# Nanobody variants against a response regulatory domain-containing protein

The target is a response regulatory domain-containing protein.

Target sequence: MKKILFIEDEAAIHKTLSDALEKEEYEIISALDGEIGLRLAKEKAPDLILLDLVLPKIDGFEVLKSLKANTETERIPVIVLTNLEQMEDIQKAIDLGARTYLVKSNYDLKEVVDKIKKATEEV

Starting nanobody: QLQLVESGGGLVQAGGSMRLSCAASGSVRDYFMGWHRQAPGKQRELVAAILGGQTLYDDSVKGRFTISRDNTKNTVYLQMNSLKVEDTAVYYCARGDRERGGIRYWGQGTQVTVSS

Structure prediction before any mutation:
């Protein structure tokens, strides 16, 4: 069973996407802020990280930078899933090592699930 | 090692159109693909991208530029319409990396010069 760490501060979004992914036989590890997310990435060794860039305490760009600077987590693919849609934000996330970048408003739930499934199948 | 080769640049009058091509020596399917540009004295900027099955554009080129991909030819295109003098730059094709993320491969660039 593939493990997905979902770093997102909104509980409703967590529940909606986590329920859909669990139906696809993924194990979901939830983090409501970036500090918890960094700890769980190391402790749980997920197969994929879903990362919102807008997070409380430390922002998602710093989370991404930290994940890719740590030899224990740098190889875990990171898919950004966020409402930020400015090209400057997209360029920054890709430059910091995101595998890809999904703007939440551009996709319905099924589309997000399908893209995550495709990403885990390529791993 | 994957190679990216841009072509199609040159001199064009303002208001004109130009199509850039980026031929890859390997697959472009399901990768991040981007067109970046660098004007003299400025930093390289991403102006058009394909990611997650979507196309995204910088505000300065929206409605004028179109990025597309032909997976069977391993080629990415940038159609540039209604060109402006400020579009003058070296244009680079880039491909991401599936395992580590980030941009792994860059082309050599092709010069686009828009004259008034």
């Amino acid at each position: 069973m593939k493990k997905i760490l979902f770093i997102e501060d909104e509980a409703a979004i967590h529940k909606t996407l986590s329920d859909a992914l669990e139906k696809e036989e993924y194990e979901i590890i939830s983090a409501l802020d970036g500090e918890i997310g960094l700890r769980l990435a190391k402790e749980k060794a997920p197969d994929l990280i879903l990362l919102d860039l807008v997070l409380p305490k430390i922002d998602g760009f710093e989370v991404l930078k930290s994940l890719k600077a740590n030899t224990e987590t740098e190889r875990i693919p990171v898919i950004v899933l966020t409402n930020l849609e400015q090209m400057e934000d997209i360029q920054k996330a890709i430059d910091l090592g995101a595998r890809t970048y999904l703007v939440k408003s551009n996709y319905d739930l099924k589309e997000v699930v399908d893209k995550i499934k495709k990403a885990t199948e390529e791993v | 090692q994957l190679q990216l080769v841009e072509s199609g640049g040159g001199l064009v009058q303002a208001g004109g159109s130009m199509r850039l091509s980026c031929a890859a020596s390997g697959s472009v399917r399901d990768y991040f693909m981007g067109w970046h540009r660098q004007a003299p004295g400025k930093q390289r900027e991403l102006v058009a991208a394909i990611l997650g099955g979507q196309t995204l554009y910088d505000d300065s080129v929206k409605g004028r530029f179109t990025i597309s991909r032909d997976n069977t030819k391993n080629t990415v295109y940038l159609q540039m319409n209604s060109l402006k003098v400020e579009d003058t730059a070296v244009y680079y094709c880039a491909r991401g990396d599936r395992e580590r993320g980030g941009i792994r491969y860059w082309g050599q660039g092709t010069q686009v010069t828009v004259s008034s």

All structures and binding effects are computed rather than measured, and may be mistaken.

## CDR2 and its flanks

Under G52D in CDR2 (numbered sequentially along the chain), predicted affinity for the target goes up. Binder Gly52 offers only backbone hydrogen bonds, to target Tyr107 and Lys115. Aspartate keeps the bond to Lys115, packs against that lysine and forms a salt bridge with it. The charge pairing likely explains the gain, and this variant becomes the current lead.

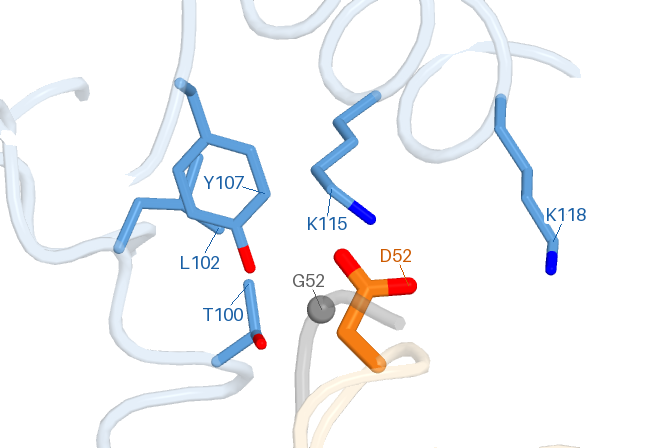
G52D beside target Thr100, Leu102, Tyr107, Lys115 and Lys118, with the old side chain gray, the new one orange and target residues blue. In every panel, a dashed line is a polar contact in that particular model; the discussion ignores those that don't recur across predictions.

For the A49R variant, altered at the start of CDR2, the modelled interface binds far worse. Binder Ala49 has no stable contact with the target, and with arginine the complex cannot be placed reliably. A long, charged side chain may not fit here, though there are no dependable contacts to confirm it. The swap is dropped.

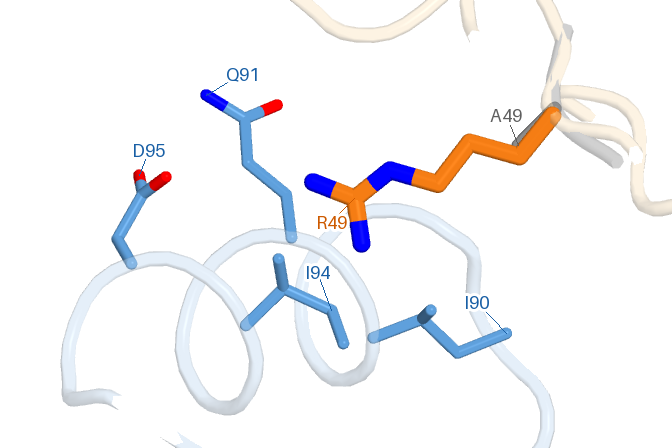
A49R laid onto the earlier design's pose, with target Ile90, Gln91, Ile94 and Asp95.

Swapping in Y57W is expected to leave the nanobody a weaker binder. Tyrosine and tryptophan at this CDR2 position both merely graze target Met87, so the contacts do not explain the loss. The current lead keeps Tyr57.

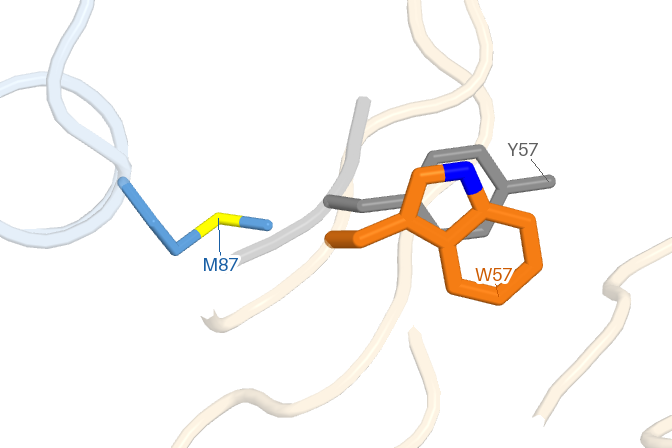
Y57W beside target Met87.

## CDR3 near target Arg75

Compared with the current lead, R100L is computed to be about flat for binding. Binder Arg100 forms a salt bridge with target Glu74 but also lies near the positive Arg75 in the same loop. Leucine rests against Arg75 and makes a backbone hydrogen bond to target Lys68. Removing an attraction and a repulsion together may roughly cancel out, and the swap is not kept.

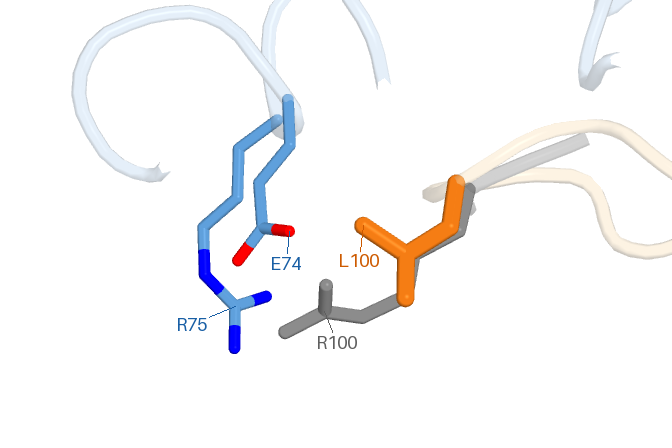
R100L with target Glu74 and Arg75.

## CDR2 and CDR1 against the target's strands and helices

The L51I variant's predicted affinity rises above that of the current lead. In CDR2, Leu51 lies against target Ile94, Thr100 and Tyr101. Isoleucine retains the strand residues Thr100 and Tyr101, while neighbouring binder Asp52 gains packing with target Leu102. Both side chains are hydrophobic and equal in size, so the benefit plausibly comes from shape, as isoleucine branches closer to the backbone. L51I is carried forward.

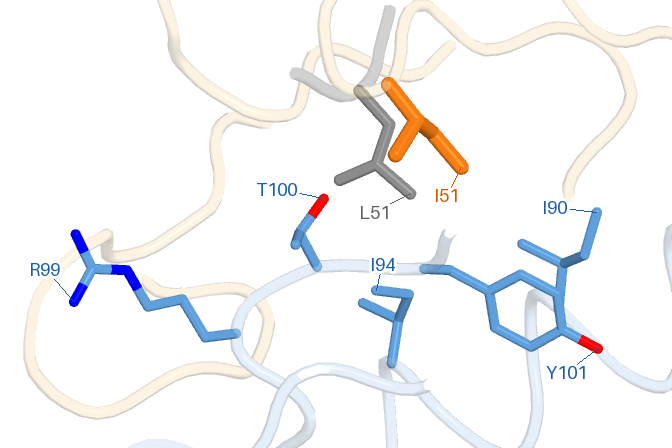
L51I among target Ile90, Ile94, Arg99, Thr100 and Tyr101.

A49R, now made alongside Ile51, is predicted to underperform the current lead by a wide margin. Binder Ala49 only brushes target Met87, and the arginine variant again yields no trustworthy arrangement of the complex. The same result in both backgrounds suggests that the position tolerates bulk or charge poorly. Alanine stays.

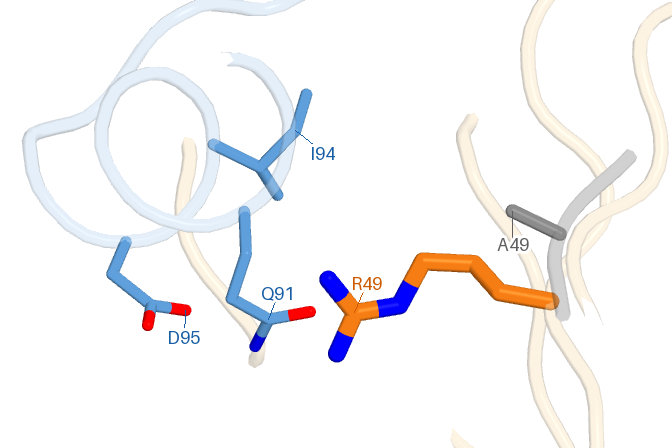
A49R near target Gln91, Ile94 and Asp95.

Under L56F in CDR2, computed affinity increases. Binder Leu56 contacts target Ile90, whereas phenylalanine spans Met87 and Ile90 on a helix and Val103 on a strand. Binder Asp52 gains a hydrogen bond to target Tyr107 as binder Gln54 loses its own, and backbone hydrogen bonds from binder Arg44 to target Gln91 and from Asp52 to target Lys115 drop out. Fuller coverage of the hydrophobic patch by the ring appears to outweigh these losses. The variant becomes the current lead.

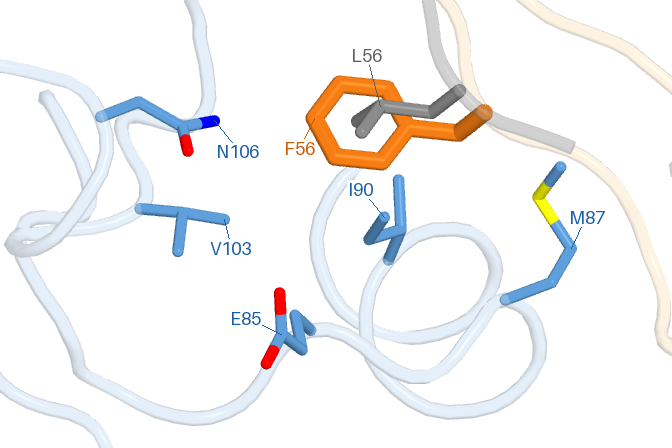
L56F with target Glu85, Met87, Ile90, Val103 and Asn106.

For the D30A variant in CDR1, the interface is predicted to bind better. Binder Asp30 forms a salt bridge with target Lys118, while alanine makes no lasting contact. The adjacent binder Tyr31, however, now packs against target Arg99 and Thr100 and hydrogen-bonds to Glu122, although binder Asp52 loses its bond to target Tyr107. Giving up the salt bridge may let CDR1 settle where its tyrosine contributes more. D30A joins the current lead.

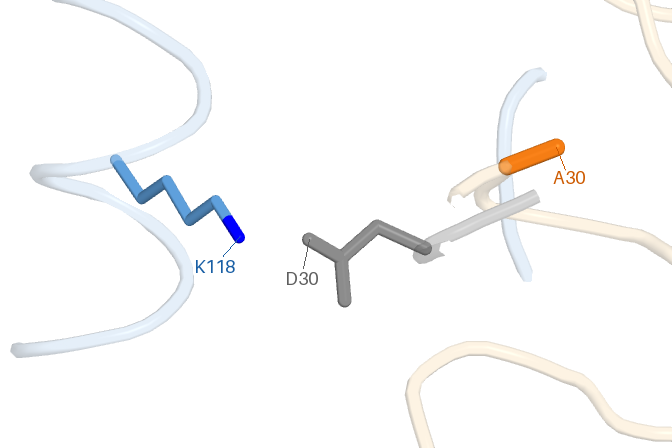
D30A beside target Lys118.

Swapping in I51L, which restores the starting CDR2 residue, is expected to make a much weaker binder. Ile51 contacts target Thr100 and Tyr101, but leucine here holds only Thr100. Binder Tyr31 also loses its packing with target Arg99 and Thr100 and its hydrogen bond to Glu122. New hydrogen bonds from binder Gln54 and Gly102 apparently do not compensate. Branching at position 51 may influence how CDR1 sits as well, and isoleucine is retained.

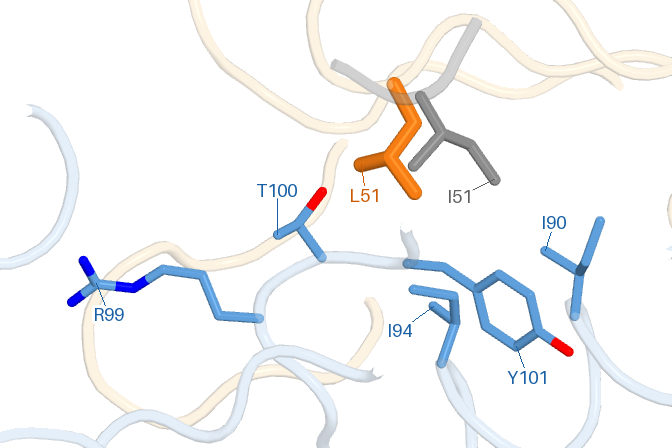
I51L among target Ile90, Ile94, Arg99, Thr100 and Tyr101.

## CDR3 and CDR1 around target Ile94 and Arg99

Against the current lead, G101W is computed to be strongly negative for binding. Gly101 in CDR3 skims the target loop of Gly97, Ala98 and Arg99, and tryptophan packs against that whole stretch. Contacts shift elsewhere too: binder Ile51 trades target Tyr101 for Ile94, binder Tyr31 leaves target Thr100, and binder Arg44 loses its backbone hydrogen bond to target Gln91. The added bulk may displace the nanobody, and the swap is set aside.

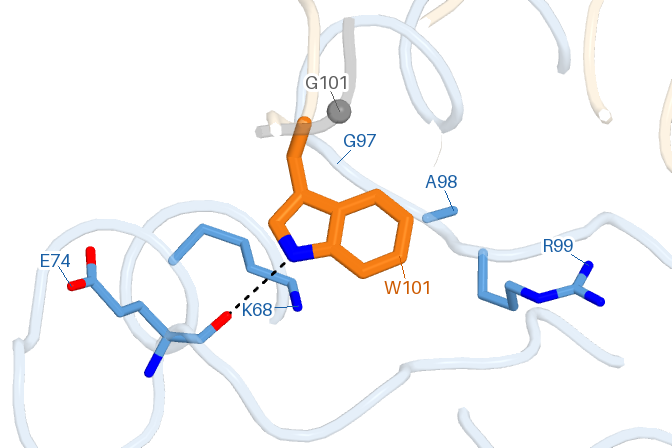
G101W with the old binder laid onto the new pose, showing target Lys68, Glu74, Gly97, Ala98 and Arg99.

The G101A variant's modelled affinity sinks far below that of the current lead. Alanine turns glycine's light touch into packing against target Gly97, while binder Tyr31 loses packing with target Thr100 and Glu122 and the binder Arg44 bond again disappears. Since even a methyl group is costly, the loop probably needs glycine's close approach or its unusual backbone freedom. Gly101 stays.

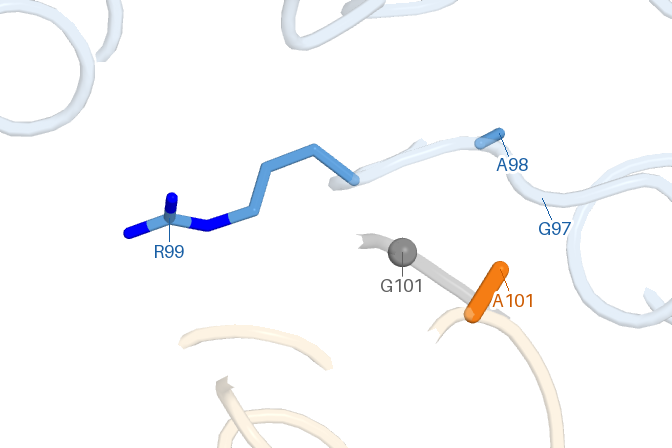
G101A beside target Gly97, Ala98 and Arg99.

I103L in CDR3 is predicted to fall well short of the current lead. Both isoleucine and leucine pack against target Ile94. Elsewhere, binder Asp52 loses a hydrogen bond to target Thr100 and binder Gln54 gains one to target Asn106. These modest changes do not account for so large a drop, though exact side-chain shape may matter. The swap is not adopted.

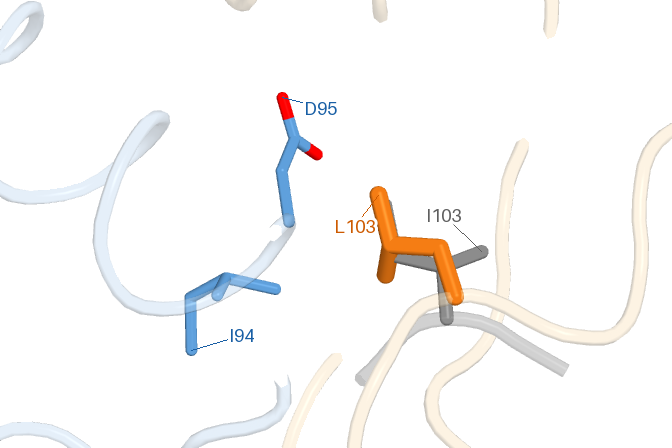
I103L with target Ile94 and Asp95.

Under E99Y in CDR3, predicted affinity holds roughly steady. Binder Glu99 makes only glancing contact with target Arg75 and Arg99. Tyrosine adds a backbone hydrogen bond to Arg99 and packs against target Val123, while binder Gln54 loses packing with target Asn106. The exchange seems to bring no net benefit, and the current lead is unchanged.

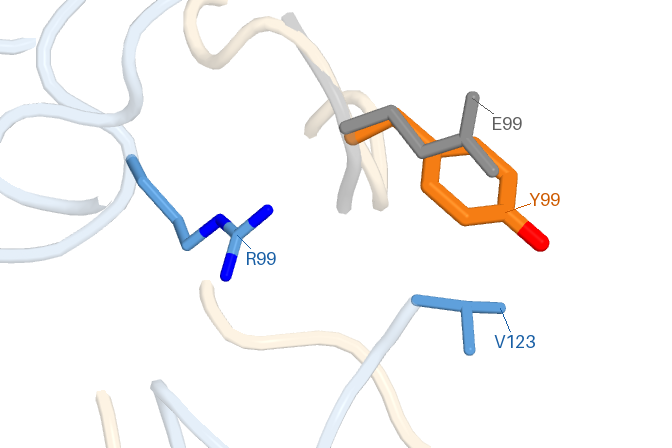
E99Y near target Arg99 and Val123.

For the G96A variant, the computed interface binds much worse. Gly96 in CDR3 has no persistent target contact, whereas alanine presses against target Arg99. Binder Gln54 and Gly102 gain hydrogen bonds, but binder Tyr31 loses its packing with target Thr100 and its bond to Glu122, and binder Arg44 loses its bond to target Gln91. The methyl group may reshape CDR3 and disturb nearby CDR1. Glycine is kept.

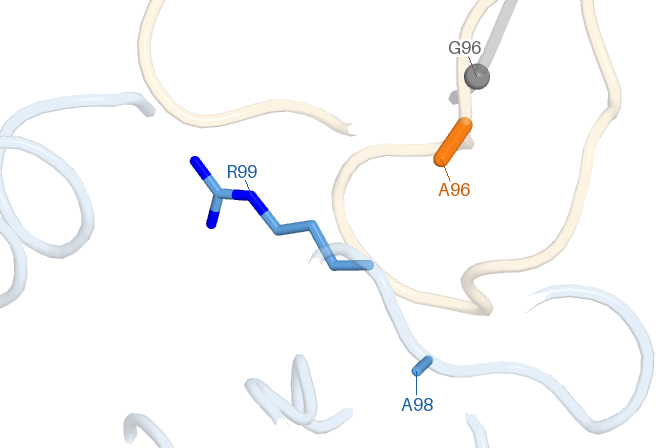
G96A beside target Ala98 and Arg99.

Swapping in I103E is predicted to leave a far weaker binder. The hydrophobic contact of binder Ile103 with target Ile94 is lost, and the new carboxylate lies near the negative target Asp95. Binder Tyr31 also loses contacts with target Arg99, Thr100 and Glu122. Lost packing and charge repulsion probably both contribute, although the leucine result suggests that hydrophobicity alone is insufficient here. Ile103 remains.

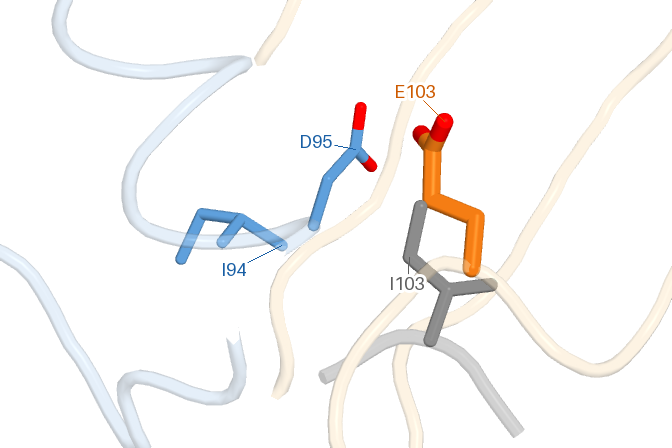
I103E with target Ile94 and Asp95.

Relative to the current lead, R98H in CDR3 is computed to be about neutral for binding. Arginine and histidine both make a backbone hydrogen bond to target Arg99, and histidine adds packing with target Glu122. A contact made through the backbone may explain the tolerance for a different side chain. The swap is not carried forward.

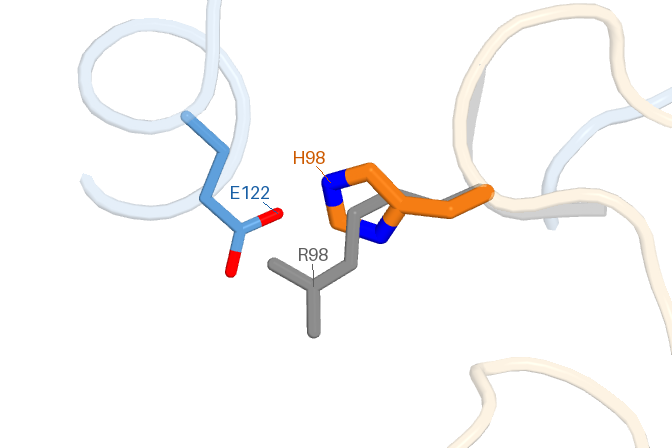
R98H beside target Glu122.

The Y31F variant's expected affinity falls below that of the current lead. In CDR1, phenylalanine preserves the ring's packing against target Arg99, Thr100 and Glu122 but lacks the hydroxyl that hydrogen-bonds to Glu122. Binder Asp52 also loses its bond to target Thr100, while binder Gln54 gains one to target Tyr107. The missing hydroxyl is the likeliest cause, and tyrosine stays.

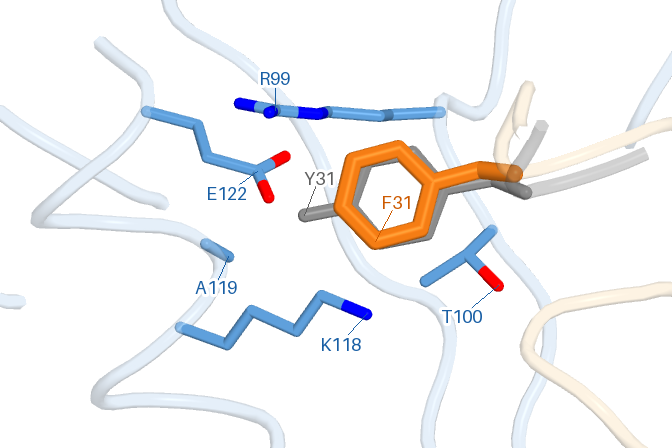
Y31F among target Arg99, Thr100, Lys118, Ala119 and Glu122.

## The whole interface

The top-ranked design carries D30A, L51I, G52D and L56F, and is predicted to bind far better than the starting nanobody, with a confidently modelled interface.

Final sequence: QLQLVESGGGLVQAGGSMRLSCAASGSVRAYFMGWHRQAPGKQRELVAAIIDGQTFYDDSVKGRFTISRDNTKNTVYLQMNSLKVEDTAVYYCARGDRERGGIRYWGQGTQVTVSS

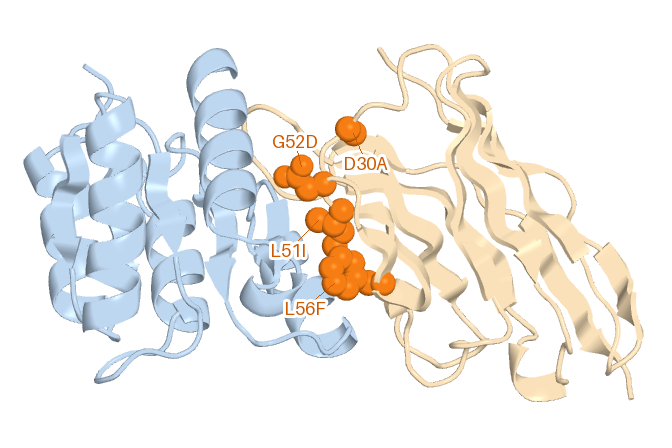
The final complex, with the target pale blue, the binder pale orange and side chains that differ from the start as orange spheres.

The predictions favor a binder that covers the target's hydrophobic helix face and adjoining strand with closely fitted side chains. Binder Phe56 supplies an aromatic ring for target Met87, Ile90 and Val103. Isoleucine is preferred to leucine both at binder position 51, against target Thr100 and Tyr101, and at position 103, against target Ile94. Binder Phe32 and Leu46 also pack along this helix, but no variant tests them.

The favored polar residues are an aspartate at binder position 52, paired with target Lys115, and a tyrosine at 31, bonded to target Glu122. Alanine is preferred to aspartate at binder position 30, even at the price of a salt bridge. Binder positions 98, 99 and 100 each tolerate the swap tried, without benefit.

On the binder, the predictions argue against arginine at 49, tryptophan at 57 and an acid at 103 near target Asp95. They also favor keeping glycine at 96 and 101 in CDR3, where added side chains gain local contact but weaken modelled binding overall.